The target is a hydrogenase from Desulfobacteraceae, and the site sets a mixed chemical problem. Its helices and strands offer a greasy, partly aromatic surface (Ile24, Trp28, Phe41, Ile42), and its loops add Ile12, Leu13 and Trp127. Polar and charged groups are threaded through it: Asn11, Asn25, Lys31, Asp40, Asp43, Thr46 and Thr129. A binder has to cover the greasy parts without leaving the polar ones unsatisfied.

Target sequence: MKKLLVLGVGNILMQDEGIGIHAINELWKEKENWKDADVDFIDGGTFTQDIFYLFEGYENVLVLDIVRANQAPGSIFALEENQLRKNKKQMLSLHDIDLLDSLGMAQMRGHRPYLKVVGIEPATIDWGTELTPPLAAVLPDYLRIVRRHIHDLLGSSGTV

Starting binder, a 63-residue minibinder: SSDRLFEANQKKNELLKALLKIIQAAKKEGNPEEMEIPKEITEAGAKEGDPEFQALLEYIKSL

Predicted complex (target, then binder):
Amino acid sequence: MKKLLVLGVGNILMQDEGIGIHAINELWKEKENWKDADVDFIDGGTFTQDIFYLFEGYENVLVLDIVRANQAPGSIFALEENQLRKNKKQMLSLHDIDLLDSLGMAQMRGHRPYLKVVGIEPATIDWGTELTPPLAAVLPDYLRIVRRHIHDLLGSSGTV
Amino acid sequence: SSDRLFEANQKKNELLKALLKIIQAAKKEGNPEEMEIPKEITEAGAKEGDPEFQALLEYIKSL
């Protein structure tokens, strides 16, 4: 069983909905920096397949995705499973529902990881291969925050 | 291995992006009826039901 899965989720063809895929690809370019760490980086696409099998192999799963929390575009959130469950109707993200269902399926198969989502508020979701200017401008800050969460999850032994 | 899976997804993403750019260029020129649907879209969409390729087929039909 590995320590951490970093999972990018989104649609690369729908502007800001692709933020998780853009982010995971940037982290992949840095994979040599993580070569001694117990972490995998995976592009999960739109999360429409039986991806719950990935959850069986990891203690922790960090998901990178959009989150609609009615905040300014580019606002960044760190959410745990309980926060996703409490806010699912207020959070307009179809991926969050699929994630919770996938945790249930993984538990039924004998293992449920600790789940965290580092999400970002989108500006526009429409046909296009590029992030909108607001999200492109904050992508470096998003990645910095994501890397901090990766370090914390890799070092976690149940403390703070 | 996870490296091979990641690289395969990268290649798929580059193909999807290239196809969308072709579709959007044809739409901008005002000649969507003259556009041939690329075989990659029809084969992937029909053969495996790939959701990203299916979405491109539906987008073309909406033009």
């Amino acid at each position: 069983m590995k320590k951490l899965l970093v999972l990018g989720v989104g649609n690369i063809l729908m502007q800001d909905e692709g933020i998780g895929i853009h982010a995971i690809n940037e982290l992949w370019k840095e994979k040599e920096n993580w070569k001694d760490a117990d972490v995998d980086f995976i592009d999960g696409g739109t999360f429409t397949q039986d991806i719950f099998y990935l959850f069986e192999g990891y203690e922790n799963v960090l998901v990178l995705d959009i989150v609609r929390a009615n905040q300014a575009p580019g606002s960044i959130f760190a959410l745990e499973e309980n926060q996703l469950r409490k806010n699912k109707k207020q959070m307009l993200s179809l991926h969050d529902i699929d994630l919770l269902d996938s945790l249930g399926m993984a538990q039924m198969r004998g293992h449920r990881p600790y789940l965290k989502v580092v999400g970002i508020e989108p500006a526009t979701i429409d046909w296009g291969t590029e992030l909108t200017p607001p999200l492109a401008a904050v992508l470096p800050d998003y990645l910095r925050i994501v890397r901090r969460h990766i370090h914390d999850l890799l070092g976690s032994s149940g403390t703070v | 291995s996870s490296d091979r899976l990641f690289e395969a997804n990268q290649k798929k993403n580059e193909l999807l992006k290239a196809l969308l750019k072709i579709i959007q260029a044809a739409k901008k020129e005002g000649n969507p009826e003259e556009m041939e649907i690329p075989k990659e879209i029809t084969e992937a969409g029909a053969k495996e039901g790939d959701p990203e390729f299916q979405a491109l087929l539906e987008y073309i039909k909406s033009l």

The starting binder meets this site with helices 1 and 3. On helix 1, binder Phe6 sits among target Ile24, Asn25, Trp28, Phe41 and Ile42, while Leu16 and Leu20 cover the loops. On helix 3, Glu52, Leu56 and Tyr59 reach Thr46, Leu13 and Trp127. The structures and the binding effects described here are all calculated; none has been measured. Each design below is compared with the incumbent, the best design up to that point.

## Design 1: Asp3→Met and Phe6→Ser

Both swaps sit near the start of binder helix 1. Together they are predicted to destabilize the complex strongly, so the incumbent stays. Asp3 packs against target Trp28 and forms a salt bridge with Lys31; Met3 has no lasting contact. Phe6 fills the greasy pocket, whereas Ser6 only hydrogen-bonds to the backbone of Asp43. The likely reason is that serine is too small and polar to replace an aromatic ring, though the lost salt bridge may contribute.

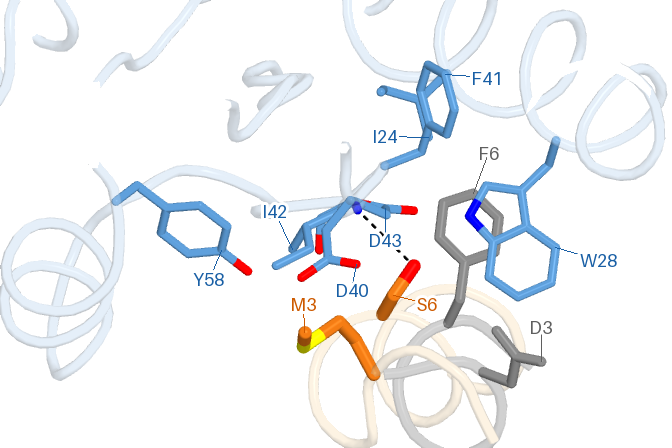
Asp3→Met and Phe6→Ser beside target Ile24, Trp28, Asp40, Phe41, Ile42, Asp43 and Tyr58, with old side chains gray, new ones orange and target residues blue. Here and below, any dashes link polar atoms that lie close in one sampled model; some don't hold up in repeat predictions, and the text doesn't count them.

## Design 2: Ser2→His and Ala55→Glu

One swap is at the start of helix 1, the other on helix 3. The pair is predicted to stabilize the complex, and it becomes the new incumbent. Ser2 makes only a glancing contact with target Trp28; His2 lightly touches Asp40, Ile42 and Tyr58. Ala55 grazes Trp127, while Glu55 hydrogen-bonds to Asn11. A polar partner for Asn11 probably helps, but the two swaps are not separated.

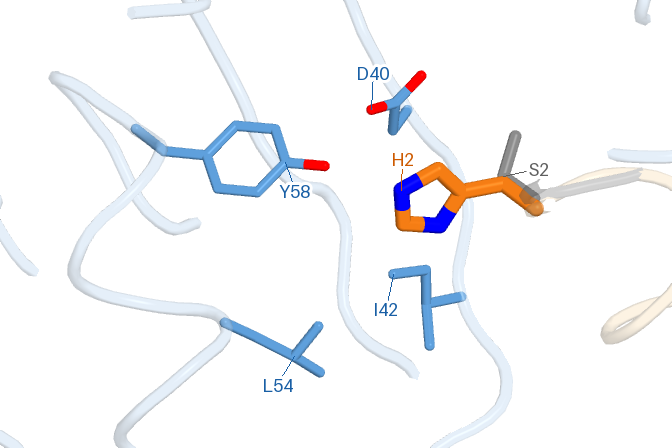
Ser2→His, with target Asp40, Ile42, Leu54 and Tyr58 drawn.

## Design 3: Asn13→Gln and Leu16→Trp

These swaps are neighbors on the middle of helix 1. They are predicted to destabilize the complex strongly, and the incumbent is kept. Asn13 packs against target Ile12 and hydrogen-bonds to Asp43, and Leu16 covers Leu13. With both changed, the model no longer places the binder reliably, so there are no new contacts to read. Both new side chains are larger, and a lack of room is a plausible cause.

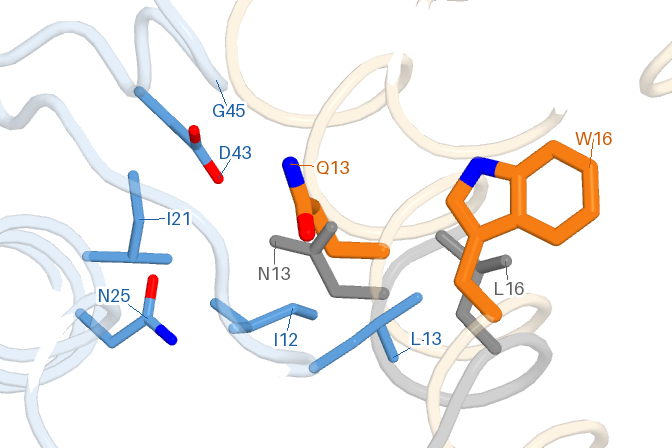
Asn13→Gln and Leu16→Trp, with target Ile12, Leu13, Ile21, Asn25, Asp43 and Gly45 drawn.

## Design 4: Lys21→Asp and Gln24→Met

Both swaps lie toward the far end of helix 1. They are predicted to leave the stability of the complex about where it was, and the incumbent carries on unchanged. Lys21 packs on target Thr129; Asp21 does too, and adds a hydrogen bond to it. Gln24 hydrogen-bonds to the backbone of Trp127, whereas Met24 packs against that residue. Leu16 also gains contact with Ile12. One reading is that polar and greasy contacts trade evenly here.

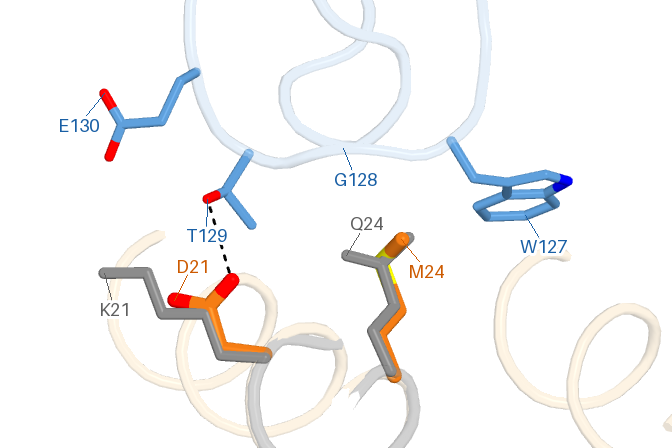
Lys21→Asp and Gln24→Met, with target Trp127, Gly128, Thr129 and Glu130 drawn.

## Design 5: Leu16→Tyr and Glu52→Asp

One swap is on helix 1, the other on helix 3. Combined, they are predicted to destabilize the complex by a wide margin; the incumbent holds. Leu16 normally packs on target Leu13, and Glu52 on Thr46. Neither replacement can be assigned contacts, because the modelled placement is unreliable. Tyrosine is bulkier and more polar than leucine, which may suit the spot by Leu13 poorly, but the shorter Asp52 could also matter.

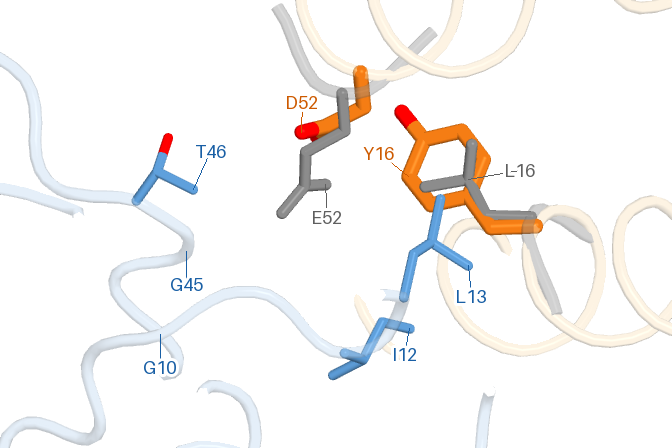
Leu16→Tyr and Glu52→Asp, with target Gly10, Ile12, Leu13, Gly45 and Thr46 drawn.

## Design 6: Leu16→Val and Leu20→Trp

Here two leucines one helical turn apart on helix 1 change at once. The pair is predicted to destabilize the complex strongly, so nothing carries forward. Leu16 covers target Leu13; Leu20 spans Leu13, Trp127, Gly128 and Thr129. Again the binder loses a dependable position in the model. Valine is smaller than leucine and tryptophan much larger, so a mismatch in size is a reasonable guess, with no way to say which swap matters more.

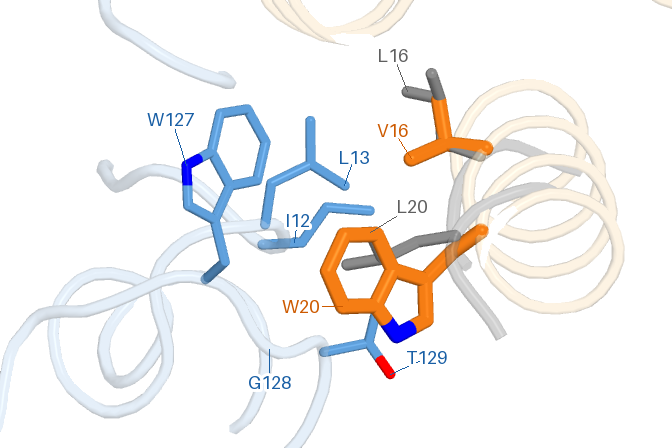
Leu16→Val and Leu20→Trp, with target Ile12, Leu13, Trp127, Gly128 and Thr129 drawn.

## Design 7: Glu52→Pro and Tyr59→Trp

Both swaps are on helix 3. They are predicted to destabilize the complex severely, and the incumbent remains. Glu52 packs on target Thr46 and Tyr59 on Trp127; after the swaps, no trustworthy placement is left to compare. Proline fits badly inside a helix, which may be the main problem, although the larger ring at position 59 cannot be ruled out.

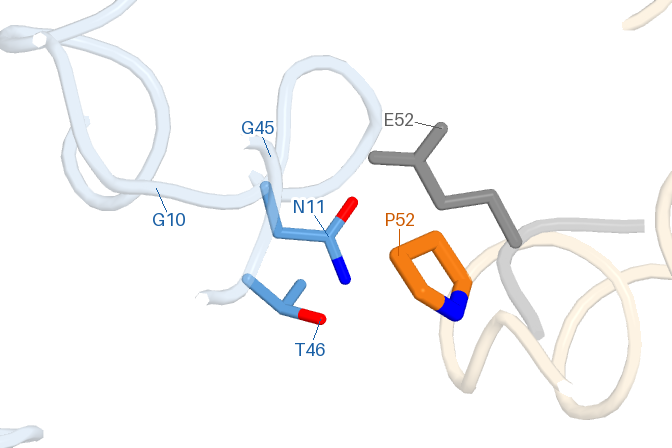
Glu52→Pro, with target Gly10, Asn11, Gly45 and Thr46 drawn.

## Design 8: Lys17→Val and Glu55→Gln

Position 17 is on helix 1, position 55 on helix 3. The two swaps are predicted to destabilize the complex strongly; the incumbent is retained. Lys17 packs on target Ile12 and Thr129, but Val17 keeps only Thr129. Gln55 preserves the hydrogen bond to Asn11 and adds packing on Trp127. Elsewhere, Gln24 loses its hydrogen bond to the backbone of Trp127. Valine's shorter side chain may explain part of the loss, but these contacts do not account for its size.

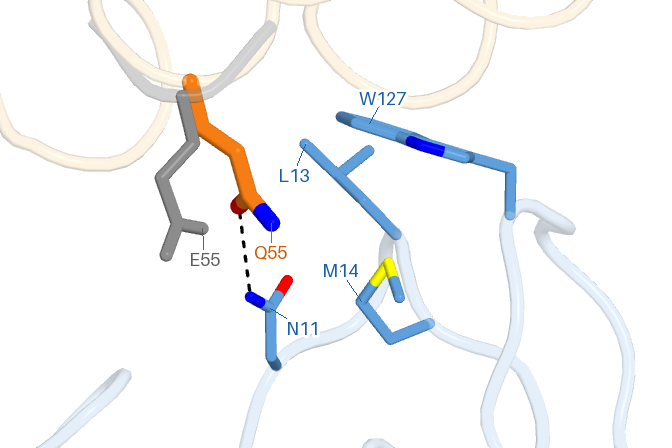
Glu55→Gln, with target Asn11, Leu13, Met14 and Trp127 drawn.

## Design 9: Asp3→Met and Phe6→Leu

These swaps return to the start of helix 1. The combination is predicted to destabilize the complex strongly, leaving the incumbent in place. Met3 gives up Asp3's packing on target Trp28. Leu6 still reaches Trp28, Phe41 and Asp43 but loses Ile24, Asn25 and Ile42. New contacts from His2 to Tyr58 and from Glu7 to Trp28 do not compensate in the prediction. Leucine is greasy but lacks phenylalanine's ring, which probably leaves the pocket underfilled.

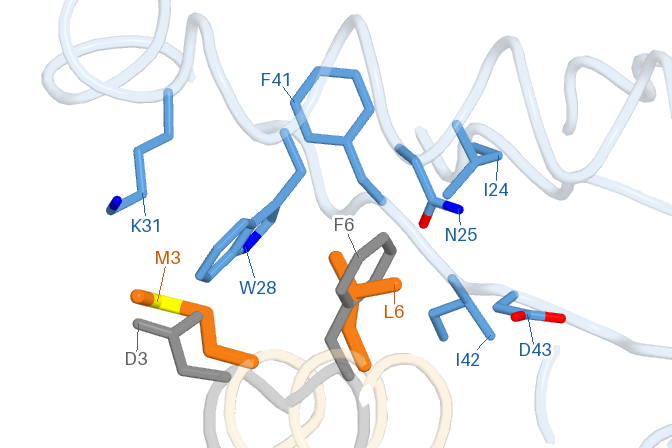
Asp3→Met and Phe6→Leu, with target Ile24, Asn25, Trp28, Lys31, Phe41, Ile42 and Asp43 drawn.

## Design 10: Lys17→Val and Glu52→Leu

One swap is on helix 1 and one on helix 3. This pair is predicted to destabilize the complex, and the incumbent stays. Val17 again loses target Ile12 while keeping Thr129. Glu52 packs on Thr46; Leu52 only skims Asn11, Ile12, Leu13 and Thr46. Farther away, Phe6 and Gln10 both lose their contacts with Asn25. Valine's smaller size is a likely contributor, but the part played by Leu52 stays open.

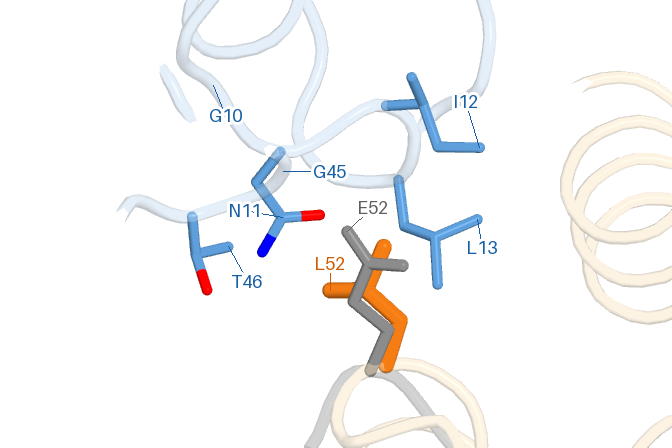
Glu52→Leu, with target Gly10, Asn11, Ile12, Leu13, Gly45 and Thr46 drawn.

## Design 11: Phe6→Met and Lys17→Leu

Both swaps are on helix 1. As a pair they are predicted to destabilize the complex, so the incumbent is unchanged. Met6 keeps most of the pocket but loses target Phe41, while Leu17 holds the same two residues as Lys17, Ile12 and Thr129. His2 gains contact with Tyr58, and Gln10 a hydrogen bond to Trp28. The missing aromatic ring at position 6 is one plausible cause; the missing charge at 17 is another.

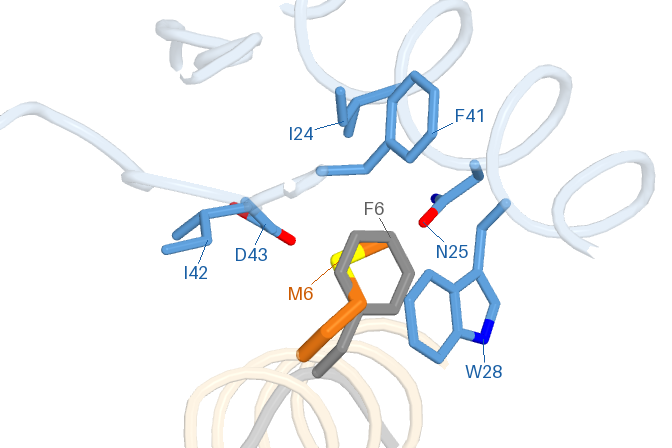
Phe6→Met, with target Ile24, Asn25, Trp28, Phe41, Ile42 and Asp43 drawn.

## Design 12: Asp3→Ala and Glu7→Arg

These swaps sit one turn apart at the start of helix 1. They are predicted to destabilize the complex, and the incumbent goes forward. Ala3 still packs on target Trp28, as Asp3 does. Glu7 barely meets Trp28, but Arg7 brings a positive charge close to Lys31. Gln10 also loses its hydrogen bond to Asn25. Repulsion between like charges is the simplest inference, perhaps made worse by the loss of Asp3's negative charge.

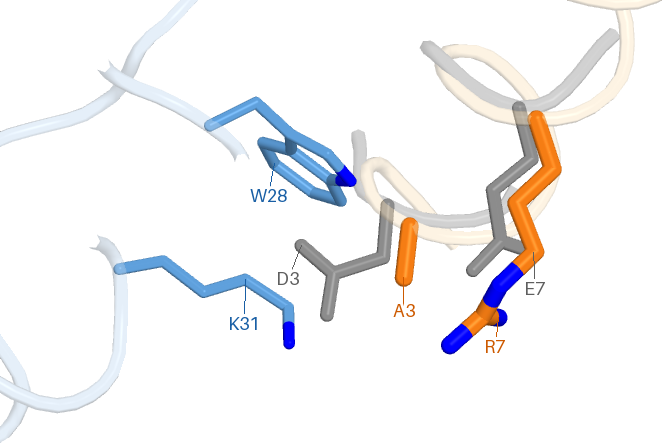
Asp3→Ala and Glu7→Arg, with target Trp28 and Lys31 drawn.

## Design 13: Phe6→Met and Lys17→Thr

Met6 appears again on helix 1, now with a threonine at 17. The pair is predicted to destabilize the complex; the incumbent survives. Met6 once more loses target Phe41, and Thr17 keeps Thr129 but not Ile12. Leu16, Leu20 and Lys21 each lose a loop contact, while His2 gains Tyr58 and Glu52 a hydrogen bond to the backbone of Thr46. Threonine is shorter than lysine, which fits the lost contact with Ile12.

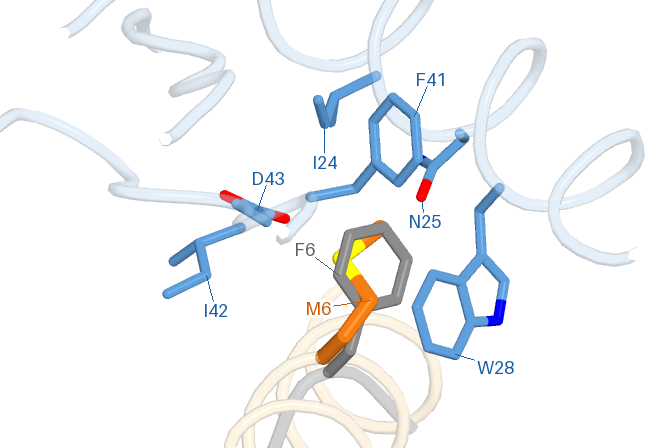
Phe6→Met, in the design that also carries Lys17→Thr, with target Ile24, Asn25, Trp28, Phe41, Ile42 and Asp43 drawn.

## Design 14: Asn9→Met and Glu52→Leu

Position 9 is on helix 1 and position 52 on helix 3. Together the swaps are predicted to stabilize the complex, and this design becomes the incumbent. Met9 packs on target Asp43 just as Asn9 does, and Leu52 packs on Thr46 as Glu52 does. Leu16 gains Ile12, while Leu56 loses Leu13. The contacts hardly explain the gain. Two greasier side chains may bury more surface, but neither swap can claim the credit alone.

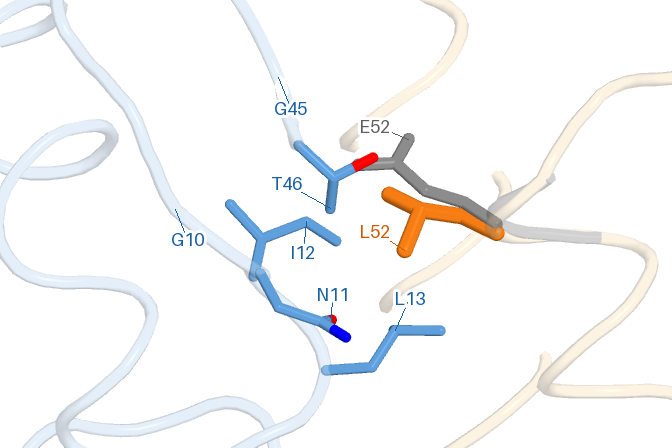
Glu52→Leu, in the design that also carries Asn9→Met, with target Gly10, Asn11, Ile12, Leu13, Gly45 and Thr46 drawn.

## Design 15: Leu20→Tyr and Leu56→Gln

One leucine changes on helix 1 and one on helix 3. The two swaps are predicted to destabilize the complex strongly, and the incumbent is kept. Tyr20 hydrogen-bonds to the backbone of target Gly128 and packs on Gly128 and Thr129, but loses Leu13 and Trp127. Gln56 keeps only a faint touch on Leu13. Leu16, Lys21 and Glu55 lose contacts too. Both swaps add polarity where greasy cover is needed, a likely reason for the drop.

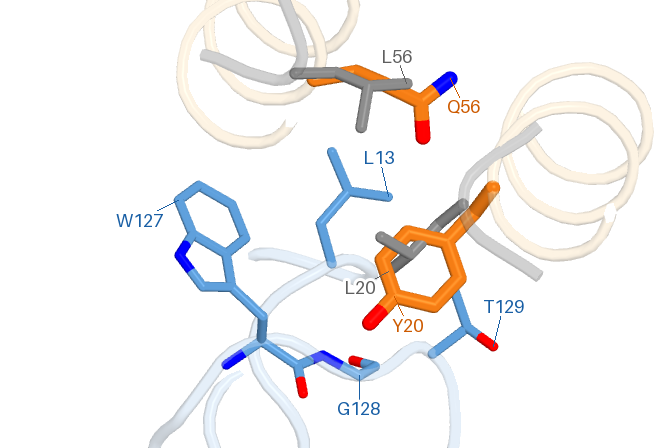
Leu20→Tyr and Leu56→Gln, with target Leu13, Trp127, Gly128 and Thr129 drawn.

## Design 16: Leu52→Ser and Tyr59→Trp

Both swaps are on helix 3. They are predicted to destabilize the complex strongly, so the incumbent does not move. Leu52 packs on target Thr46 and Tyr59 on Trp127, but the altered binder has no reliable modelled position. Serine is smaller and more polar than leucine, and tryptophan larger than tyrosine; either could be responsible.

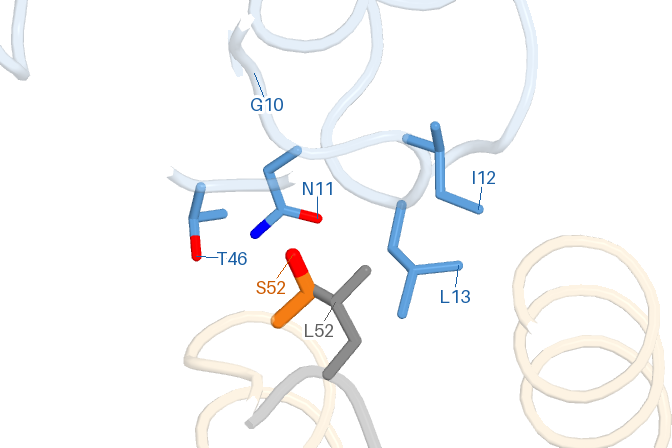
Leu52→Ser, with target Gly10, Asn11, Ile12, Leu13 and Thr46 drawn.

## Design 17: Phe6→Tyr and Lys17→Leu

These helix 1 swaps keep a ring at position 6. The pair is predicted to destabilize the complex, and the incumbent stands. Tyr6 retains most of the packing and adds hydrogen bonds to target Asn25 and to the backbone of Ile24 and Asn25. Leu17 keeps Ile12 and Thr129, but Gln10 loses its hydrogen bond to Asn25. Perhaps a polar hydroxyl costs more in this greasy pocket than its new bonds return; Lys17's lost charge may also count.

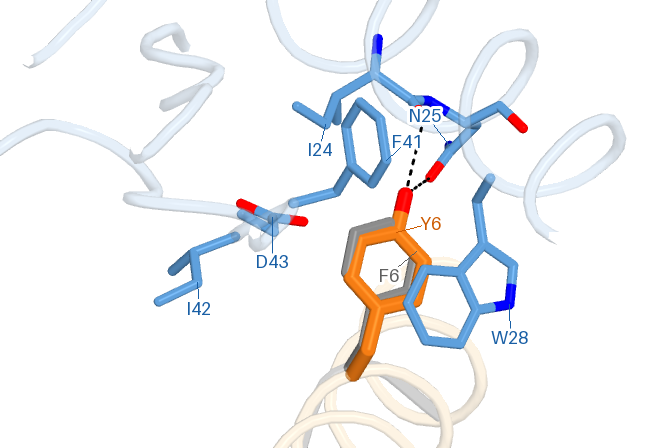
Phe6→Tyr, with target Ile24, Asn25, Trp28, Phe41, Ile42 and Asp43 drawn.

## Design 18: Leu20→Phe and Gln24→Met

Both swaps are on the later part of helix 1. In combination they are predicted to destabilize the complex, leaving the incumbent as it was. Phe20 keeps target Trp127, Gly128 and Thr129 but loses Leu13. Met24 has no stable contact, where Gln24 made only a light one. Leu16, Lys17 and Lys21 each lose a neighbor as well. The bulkier ring at position 20 may disturb the surrounding fit.

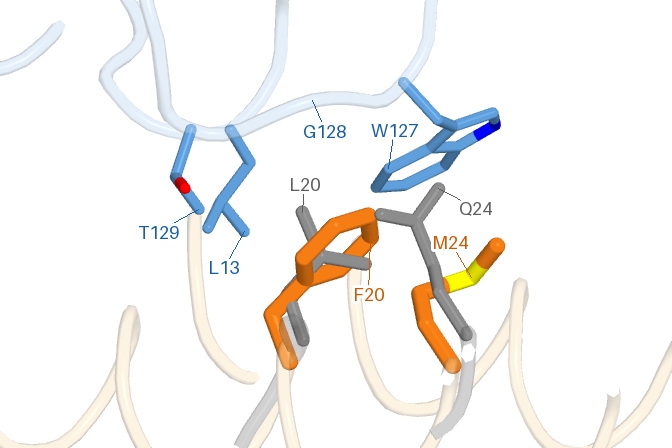
Leu20→Phe and Gln24→Met, with target Leu13, Trp127, Gly128 and Thr129 drawn.

## Design 19: Phe6→Val and Glu55→Arg

One swap is on helix 1, the other on helix 3. They are predicted to destabilize the complex strongly, and the incumbent is retained. Val6 packs only on target Trp28, losing the rest of the pocket. Arg55 merely brushes Asn11, Met14 and Trp127 in place of Glu55's hydrogen bond to Asn11. Valine is probably too small for this site, though the reversed charge at 55 may add to the loss.

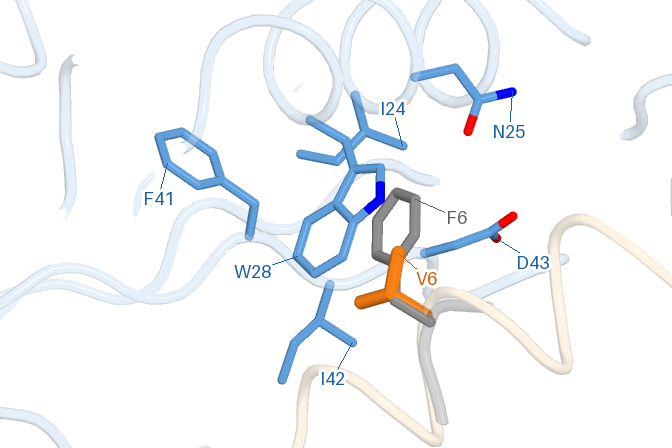
Phe6→Val, with target Ile24, Asn25, Trp28, Phe41, Ile42 and Asp43 drawn.

## The best design

The overall best is design 14, which carries Ser2→His, Asn9→Met, Glu52→Leu and Ala55→Glu. It is predicted to stabilize the complex far more than the starting binder does, and its interface is modelled with confidence.

Final binder: SHDRLFEAMQKKNELLKALLKIIQAAKKEGNPEEMEIPKEITEAGAKEGDPLFQELLEYIKSL

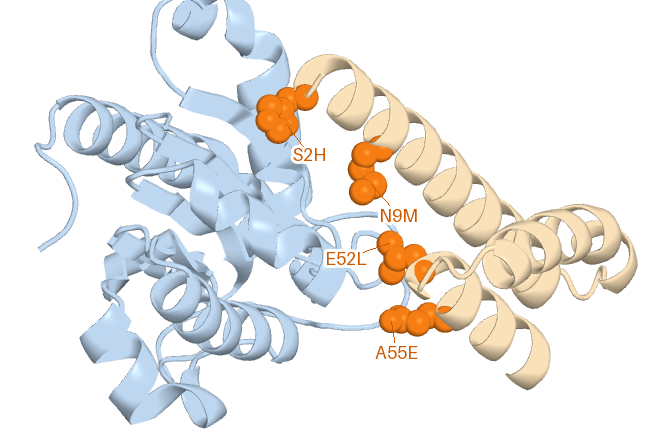
The whole final complex, with the target pale blue, the binder pale orange and the side chains that differ from the start shown as orange spheres.

## What this target wants from a binder

The predictions favor a large, purely greasy aromatic at position 6, facing target Ile24, Trp28, Phe41 and Ile42. Serine, leucine, methionine, valine and tyrosine all appear there in losing pairs. They also favor leucine at 16 and 20, against Leu13 and the Trp127 loop: every larger, smaller or more polar replacement tried there came in a losing pair. Lysine looks best at 17, where valine, leucine and threonine all fared worse, again never alone.

Around this core, the polar groups want matching partners. Asp3 suits Lys31 and Trp28, Asn13 suits Asp43, Gln10 suits Asn25, and Glu55 suits Asn11. On helix 3, the predictions favor leucine at 52 alongside Met9, and tyrosine at 59 against Trp127. Positions 21 and 24 seem more forgiving, since one pair of swaps there changed little.

What to avoid, on these predictions, is shrinking or adding polarity to the greasy core, crowding positions 16 and 20 with rings, putting proline in helix 3, and placing positive charge near Lys31. Because the swaps came in pairs, each of these lessons is a well-supported guess rather than an isolated effect.